# Nanobody mutations at a helical site on a Thermococcaceae PH domain-containing protein

Target, a PH domain-containing protein (possibly one domain of it): MASDVRAIELMLKTDEEARRSVSEWIVQLARKIHEKPEDIVWFFEMKRLMREVERLATTVTDEELEKWERELEEEHVGIDYNLEELMKIGERSFKKFKRIEVKLRELGVV

Starting nanobody (VHH): DVQLQASGGGSVQAGGSLRLSCVASQNILGIYSLGWYRQVPGSQRERVALILFGVPTYAGSVEGRFTISRDNAKNSIYLQMNNLKPEDSAVYYCRAGRGRGYWGQGTQVTVSS

This is the structural model for those sequences.
């Protein structure tokens, strides 16, 4: 069906232009605050995940939290190394997140 | 086992500030959750703030006024309480979660009008 193929091609072009515009915005923003474009993408994904963690933290009971903490501990028992190193990686990631957040707030983006 | 020692409570006028401290007996870097709770006699203990995987969260009643933080080098957790209100009066408890919950002794906060 030739008309259906042409309709699909038009949709992809329109979507491509939207994706290009978003990518250009991210590149310009990254340049303005002296960060990598991929770190801007990462920042917004992390911000979404942090909101989800926040929602869970406000609804979970202490008993459920304790059960979850126990399950996490058991998941790592067989490996049982460098939990402190994993937490240090998390701290560096949070530090990067806060650095980018401050810069974006100064621009009024967030 | 993690032992927690809370301090920094006291009496303050409404609008004032207090900073609570909680010192852990061992390295807090490997603890999944760190939090502050409060309780008024005759009521259930209320979660006030929680750091979960490094993400700080707050009860709606204290959002924007309280800040939870941690200092890994000092094995300490803090609660900065600003613009205090009489309804913030309670006994405050710190909690550390690693396989189970560990609780500090309470510290009294009293906010007078």
């Amino acid at each position: 069906m030739a008309s259906d193929v042409r309709a699909i091609e038009l949709m992809l072009k329109t979507d491509e232009e939207a994706r290009r515009s978003v990518s250009e915005w991210i590149v310009q923003l990254a340049r303005k605050i002296h960060e990598k474009p991929e770190d801007i993408v990462w920042f917004f994904e992390m911000k979404r995940l942090m909101r989800e963690v926040e929602r869970l933290a406000t609804t979970v009971t202490d008993e459920e939290l304790e059960k979850w903490e126990r399950e996490l501990e058991e998941e790592h028992v067989g490996i049982d190394y460098n939990l402190e190193e994993l937490m240090k990686i998390g701290e560096r990631s949070f530090k990067k997140f806060k650095r980018i957040e401050v810069k974006l707030r100064e621009l009024g983006v967030v | 086992d993690v032992q927690l020692q809370a301090s920094g409570g006291g009496s303050v006028q409404a609008g004032g500030s207090l900073r609570l401290s909680c010192v852990a007996s061992q390295n807090i870097l490997g603890i999944y959750s760190l939090g502050w709770y409060r309780q008024v006699p005759g009521s259930q203990r209320e979660r006030v703030a929680l750091i979960l995987f490094g993400v700080p969260t707050y009860a709606g009643s204290v959002e924007g006024r309280f800040t939870i933080s941690r200092d890994n080098a000092k094995n300490s957790i803090y609660l900065q309480m600003n613009n205090l209100k009489p309804e913030d009066s309670a006994v405050y408890y710190c909690r550390a979660g690693r396989g189970r919950g560990y609780w500090g002794q309470g510290t009294q906060v009293t906010v007078s009008s």

The site is mostly helical. The binder's CDR1 lies against target Glu69, Leu72, Glu73 and the stretch from Leu83 to Lys88. CDR2 covers a largely hydrophobic surface that includes target Met50, Val53, Trp68 and Phe94. CDR3 faces target Glu66, Glu69 and Glu73, while the framework reaches target Asp62 and Glu91.

All structures and outcomes here are computed, and none is measured. Numbering is sequential along each chain and follows no antibody scheme. Mutations are always in the binder, and each mutant is built on and compared with the reference, the best design so far.

## CDR1, CDR3 and the acidic surface

Ser33Glu replaces a serine that hydrogen-bonds to target Glu69. The mutation is computed to be unfavorable. No reliable pose emerges, plausibly because the new carboxylate repels the one the hydroxyl pairs with.

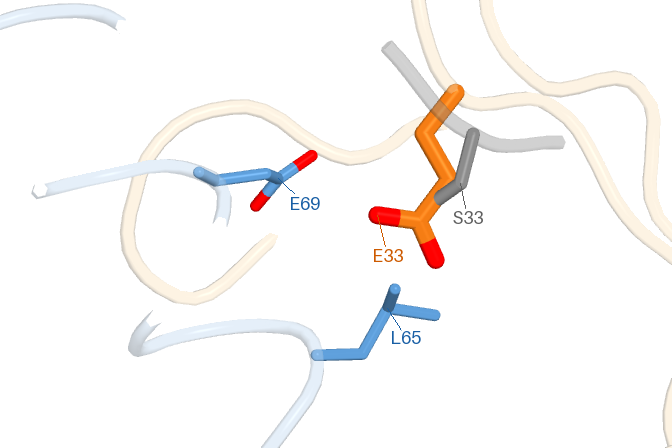
Ser33Glu near target Leu65 and Glu69, with the old side chain gray, the new one orange and target residues blue. Only one of the repeated predictions is pictured each time, with dashes for its possible hydrogen bonds; the discussion ignores those that don't recur across predictions.

Gly101Lys adds a side chain where the backbone hydrogen-bonds to target Glu66. Predicted affinity is about unchanged, and the reference stays. The lysine forms a salt bridge with Glu66, but the loss of another, between binder Arg70 and target Glu91, may offset it.

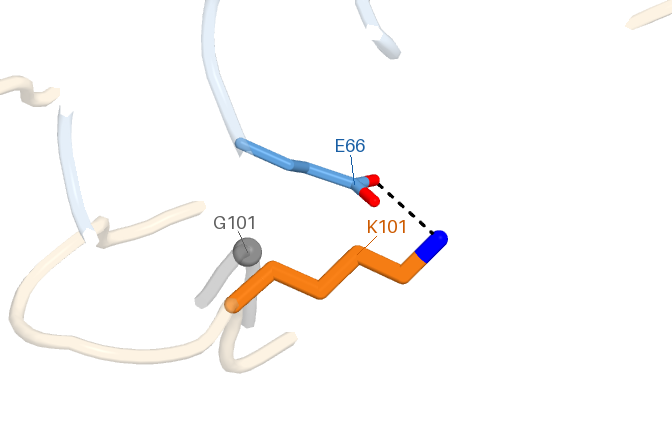
Gly101Lys beside target Glu66.

Gly30Asn alters a residue that only grazes target Leu83 and Met87. Predicted affinity is higher, and this mutant becomes the reference. The asparagine itself makes little contact, so nothing local explains the gain, though new backbone hydrogen bonds from CDR3 to target Glu69 and Arg70 may contribute.

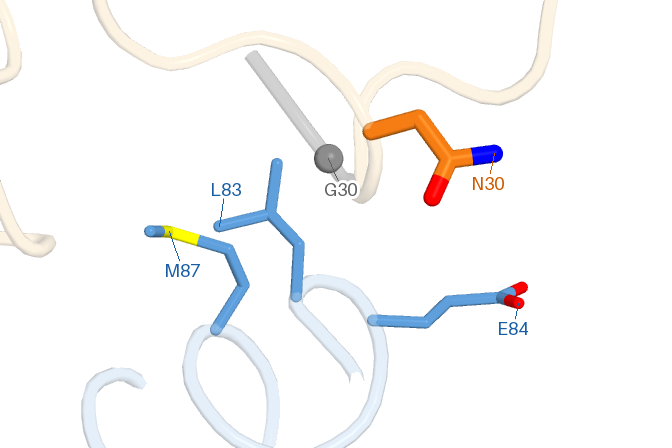
Gly30Asn with target Leu83, Glu84 and Met87.

## Contacts across the CDR loops

Asn30Tyr, Tyr32Asn and Gly54Leu come together. Binder Tyr32 rests on target Glu69, Leu72, Glu73 and Leu83, while the other two residues hardly reach the target. The mutant is level by the score and is not kept. In a shifted pose, the new tyrosine meets target Leu83 and Glu84 and the leucine meets Phe94, perhaps compensating for an asparagine that retains only Leu72.

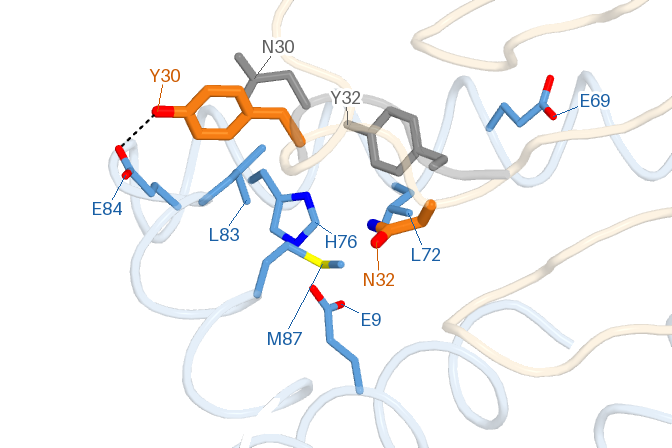
Tyr32Asn and Asn30Tyr among target Glu69, Leu72, Leu83 and Glu84.

Asn30Gly and Ile31Met change two marginal contacts, and Arg98Phe removes a salt bridge to target Glu73. Together they are computed to be strongly unfavorable. The binder cannot be placed with confidence. Losing a positive charge over an acidic surface is one possible cause, but it is not isolated.

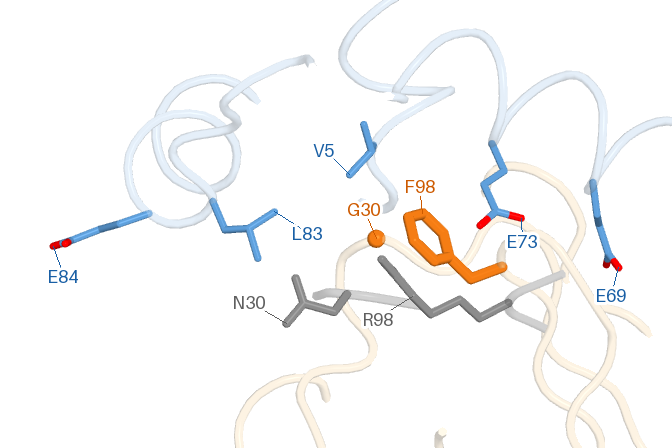
Arg98Phe and Asn30Gly with target Glu69, Glu73, Leu83 and Glu84.

Leu52Ile, Phe53Asn and Gly99Glu alter, respectively, a light contact with target Leu65 and Trp68, a ring against Trp68 and Met87, and backbone hydrogen bonds to target Glu69 and Arg70. Predicted affinity is far lower. With no dependable pose, lost hydrophobic packing and added charge repulsion both remain possible reasons.

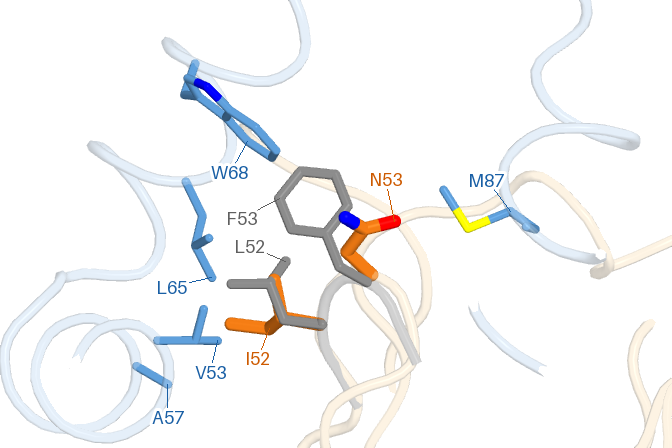
Phe53Asn and Leu52Ile laid onto the reference pose, near target Leu65, Trp68 and Met87.

## CDR2 and the helix around target Gly90

Gly54Val changes a glycine that just brushes target Phe94. The mutant is far superior by the score and becomes the reference. Valine sits against target Gly90 and Glu91. A glycine in a helix leaves a hollow on its surface, which a compact hydrophobic side chain probably fills.

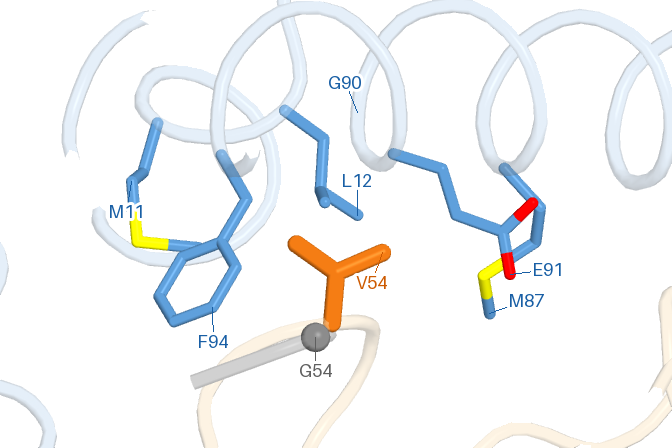
Gly54Val facing target Met87, Gly90, Glu91 and Phe94.

Asn30Gly, Tyr32Leu and Phe53Trp follow. The asparagine is peripheral, the tyrosine hydrogen-bonds to target Glu73 amid its packing contacts, and the phenylalanine lies on target Trp68, Leu72 and Met87. Predicted affinity is higher, and all three mutations are carried forward. The leucine settles on target Leu83, Leu86 and Met87. The tryptophan reaches target Met46, Leu49 and Gly90 and hydrogen-bonds to the Leu86 backbone, which a phenylalanine ring cannot do. A better hydrophobic fit seems likely, although the credit cannot be divided.

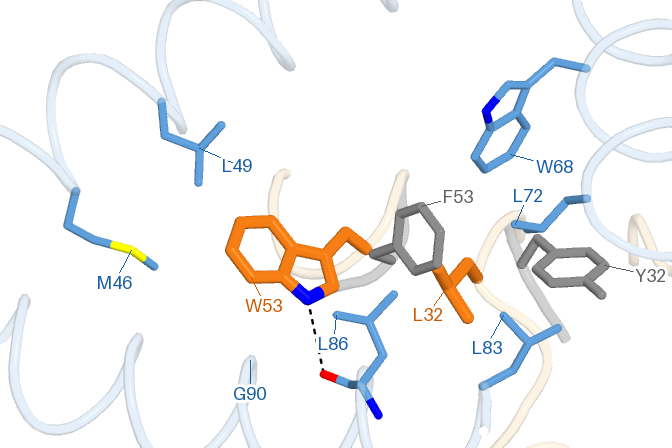
Tyr32Leu and Phe53Trp with target Met46, Leu49, Trp68, Leu83, Leu86 and Gly90.

Val54Gly removes the side chain now touching target Gly90, Glu91 and Phe94. The reversal is computed to be strongly unfavorable. Glycine holds no stable contact, and CDR1 loses contacts with target Glu84 and Lys88, suggesting that valine helps seat more than its own loop.

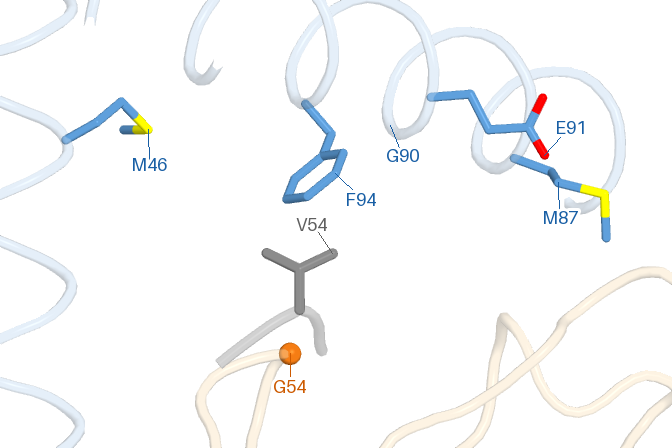
Val54Gly beside target Gly90, Glu91 and Phe94.

## Around target Glu69 and Met87

Leu29Phe, Ser33Asn and Arg98Gln are combined. The leucine lies on target Glu84, Met87 and Lys88, the serine hydrogen-bonds to Glu69, and the arginine now only skims Glu73. Predicted affinity is lower. The new residues keep those contacts, but binder Trp53 leaves target Met46 and Leu49, so the cost may be indirect.

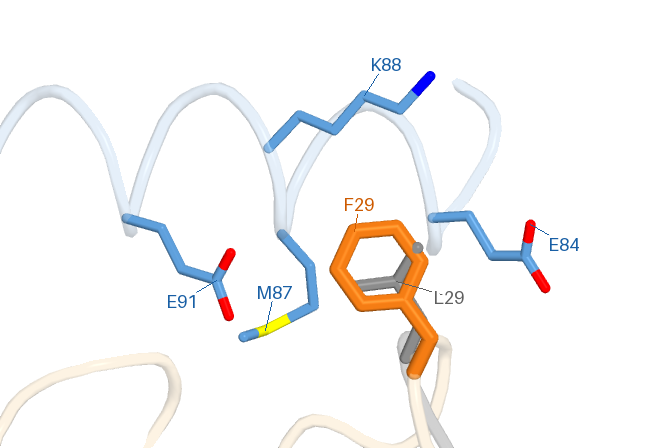
Leu29Phe with target Glu84, Met87, Lys88 and Glu91.

Gly97Met lengthens a residue in faint contact with target Glu69. The mutant is inferior by the score. Methionine lies along target Leu65, Glu66 and Glu69, while binder Ser33 loses its hydrogen bond to Glu69. The added bulk may displace a more useful interaction.

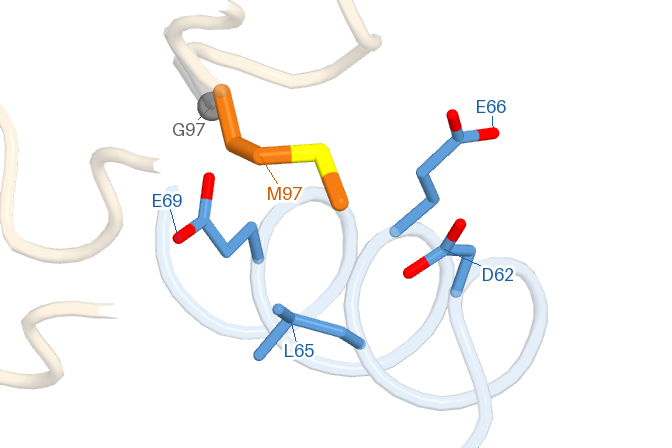
Gly97Met near target Asp62, Leu65, Glu66 and Glu69.

Leu29Arg, Ser33Lys and Leu52Met replace the leucine on target Glu84, Met87 and Lys88, the serine bonded to Glu69, and the leucine on Ala57 and Trp68. Predicted affinity is much lower. Arginine and lysine form salt bridges with target Glu91 and Glu69, yet binder Leu32 comes off target Leu83 and Leu86. Surface charge pairs, which compete with water, may not repay the lost packing.

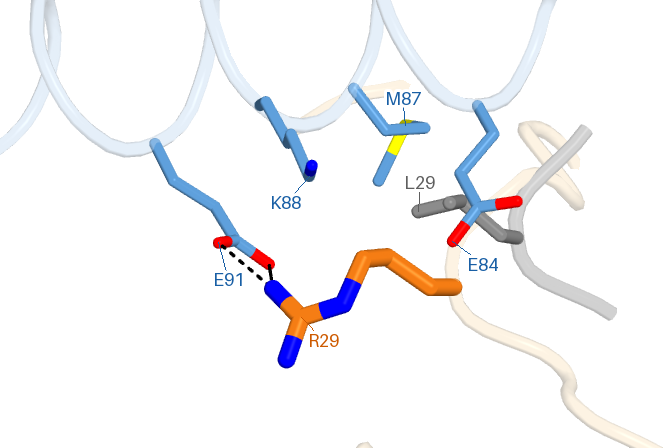
Leu29Arg with target Glu84, Met87, Lys88 and Glu91.

Leu32Phe, Leu50Asp and Arg100Pro change a leucine on target Leu83, Leu86 and Met87, another on Ala57 and Leu65, and an arginine that hardly meets Glu69. The set is computed to be strongly unfavorable. No trustworthy pose results, so crowding, a charge on a hydrophobic patch and a constrained CDR3 backbone are all candidates.

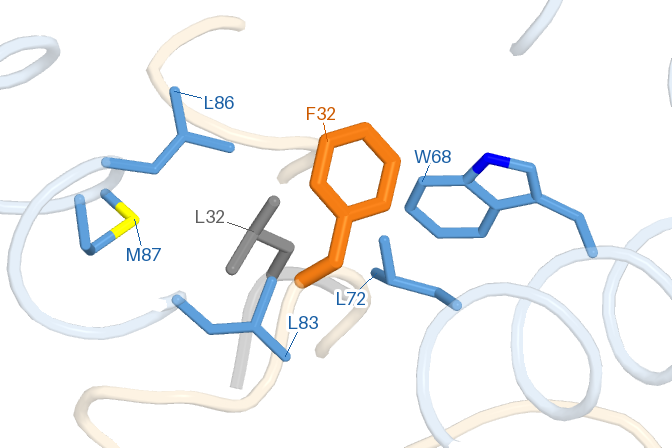
Leu32Phe laid onto the reference pose, near target Leu83, Leu86 and Met87.

## The hydrophobic patch and its polar borders

Ile31Phe, Trp53Phe and Val54Gly alter a slight contact with target Met87 and the two side chains that meet target Gly90. The mutant is far inferior by the score. Binder Phe31 stays marginal, Gly54 makes little contact, and Phe53 moves to target Val5, Ile8, Leu12, Leu72 and Leu86. Val54Gly alone is very costly, so the effect of the other two is unclear.

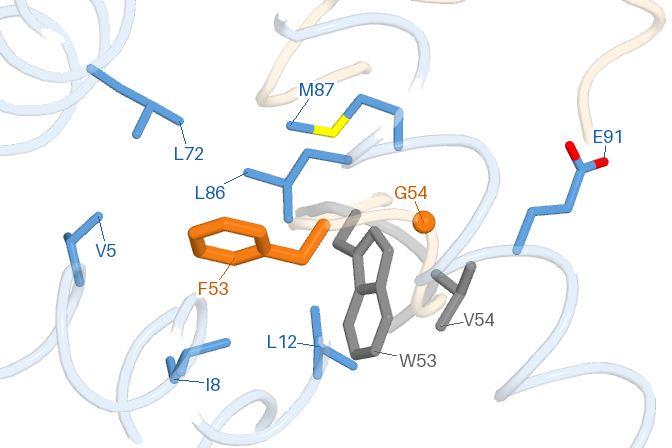
Trp53Phe and Val54Gly with target Val5, Ile8, Leu12, Leu72, Leu86 and Glu91.

Arg95His replaces an arginine with salt bridges to target Glu66 and Glu69. Predicted affinity is lower. Histidine scarcely reaches Glu69, probably because it is too short and too weakly charged to stand in.

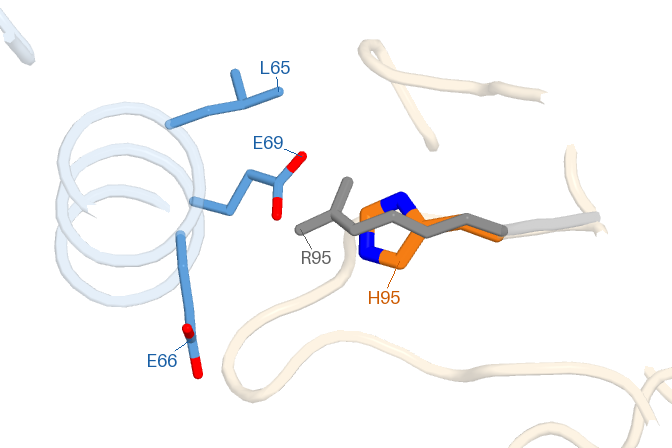
Arg95His facing target Leu65, Glu66 and Glu69.

Gly30Val adds bulk to a residue lightly touching target Leu83 and Glu84. It is computed to be unfavorable. Valine contacts both, along with target Asp80, but binder Asn27 loses its hydrogen bond to Glu84. Branching close to the backbone may disturb this loop.

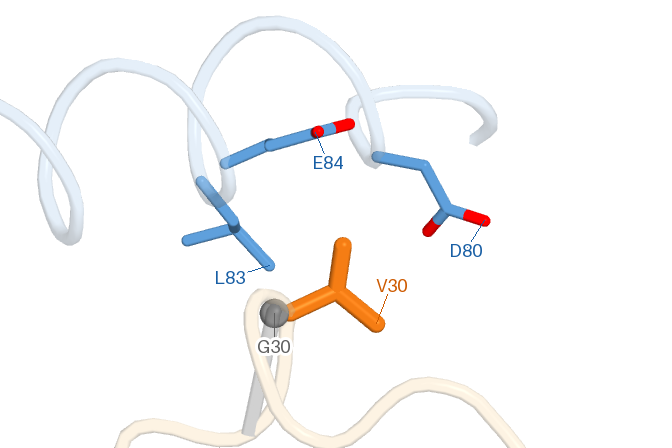
Gly30Val beside target Asp80, Leu83 and Glu84.

Trp53Ile removes the indole that touches target Met46, Leu49 and Gly90 and bonds to the Leu86 backbone. Predicted affinity is far lower. Isoleucine contacts only target Met87, and CDR1 loses packing on Leu83, Glu84 and Leu86. Hydrophobicity alone seems insufficient without the ring's reach and hydrogen bond.

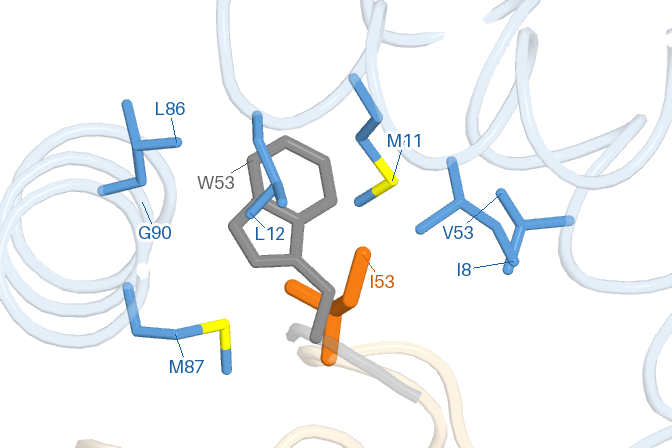
Trp53Ile near target Leu86, Met87 and Gly90.

Val55Ile, Thr57Ser and Arg98Asn change a valine on target Met50, Val53 and Glu54, a threonine on Glu54 and Ala57, and an arginine grazing Glu73. The mutant is inferior by the score. Isoleucine keeps the valine's partners, serine retains only Ala57, and asparagine has no lasting contact. Binder Arg95 also loses its salt bridge to target Glu66, so several small losses may add up.

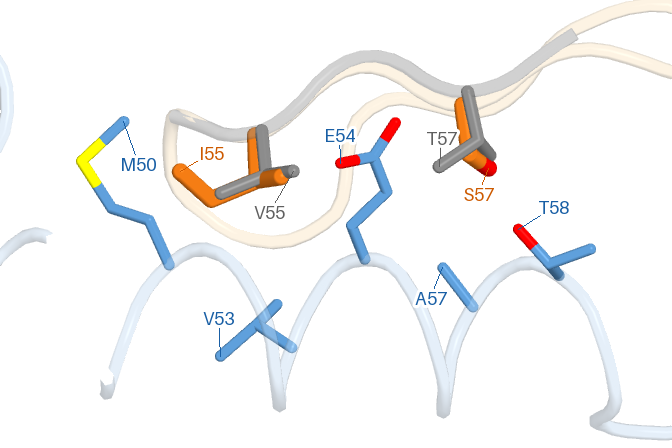
Val55Ile and Thr57Ser with target Met50, Val53, Glu54 and Ala57.

## The whole interface

The best design carries Tyr32Leu, Phe53Trp and Gly54Val, with position 30 back to glycine. Its predicted affinity is far higher than the starting nanobody's, and its interface is modelled with confidence.

Final sequence: DVQLQASGGGSVQAGGSLRLSCVASQNILGILSLGWYRQVPGSQRERVALILWVVPTYAGSVEGRFTISRDNAKNSIYLQMNNLKPEDSAVYYCRAGRGRGYWGQGTQVTVSS

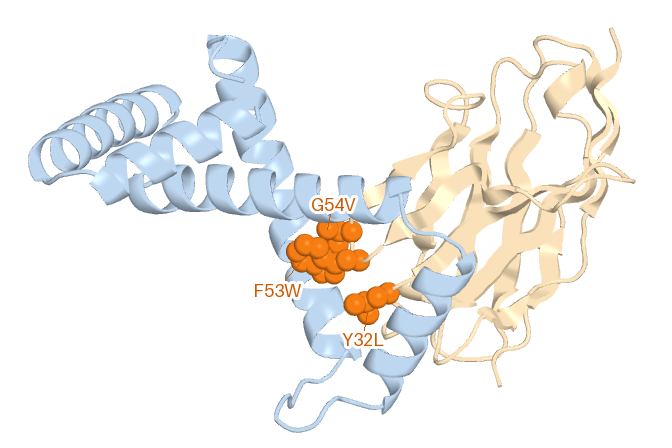
The final complex, with the target pale blue, the binder pale orange and the side chains that differ from the start as orange spheres.

The predictions favor a hydrophobic CDR2 tip. Single mutations support tryptophan at binder position 53, reaching target Met46, Leu49 and the Leu86 backbone, and valine at 54, against target Gly90, Glu91 and Phe94. Binder leucines at 29, 32, 50 and 52, with Val55 and Thr57, extend the packing, though these positions are tested only in combinations.

On the acidic side, the predictions favor binder Arg95 spanning target Glu66 and Glu69, and a small hydrogen-bonding residue, Ser33, beside Glu69. Binder Asn27, Tyr37 and Arg47 add polar contacts but are never mutated.

They disfavor shrinking binder positions 53 or 54, an acid at 33, histidine at 95, valine at 30 and methionine at 97. An added contact or salt bridge is no guarantee of higher predicted affinity, particularly when existing contacts are lost to make it.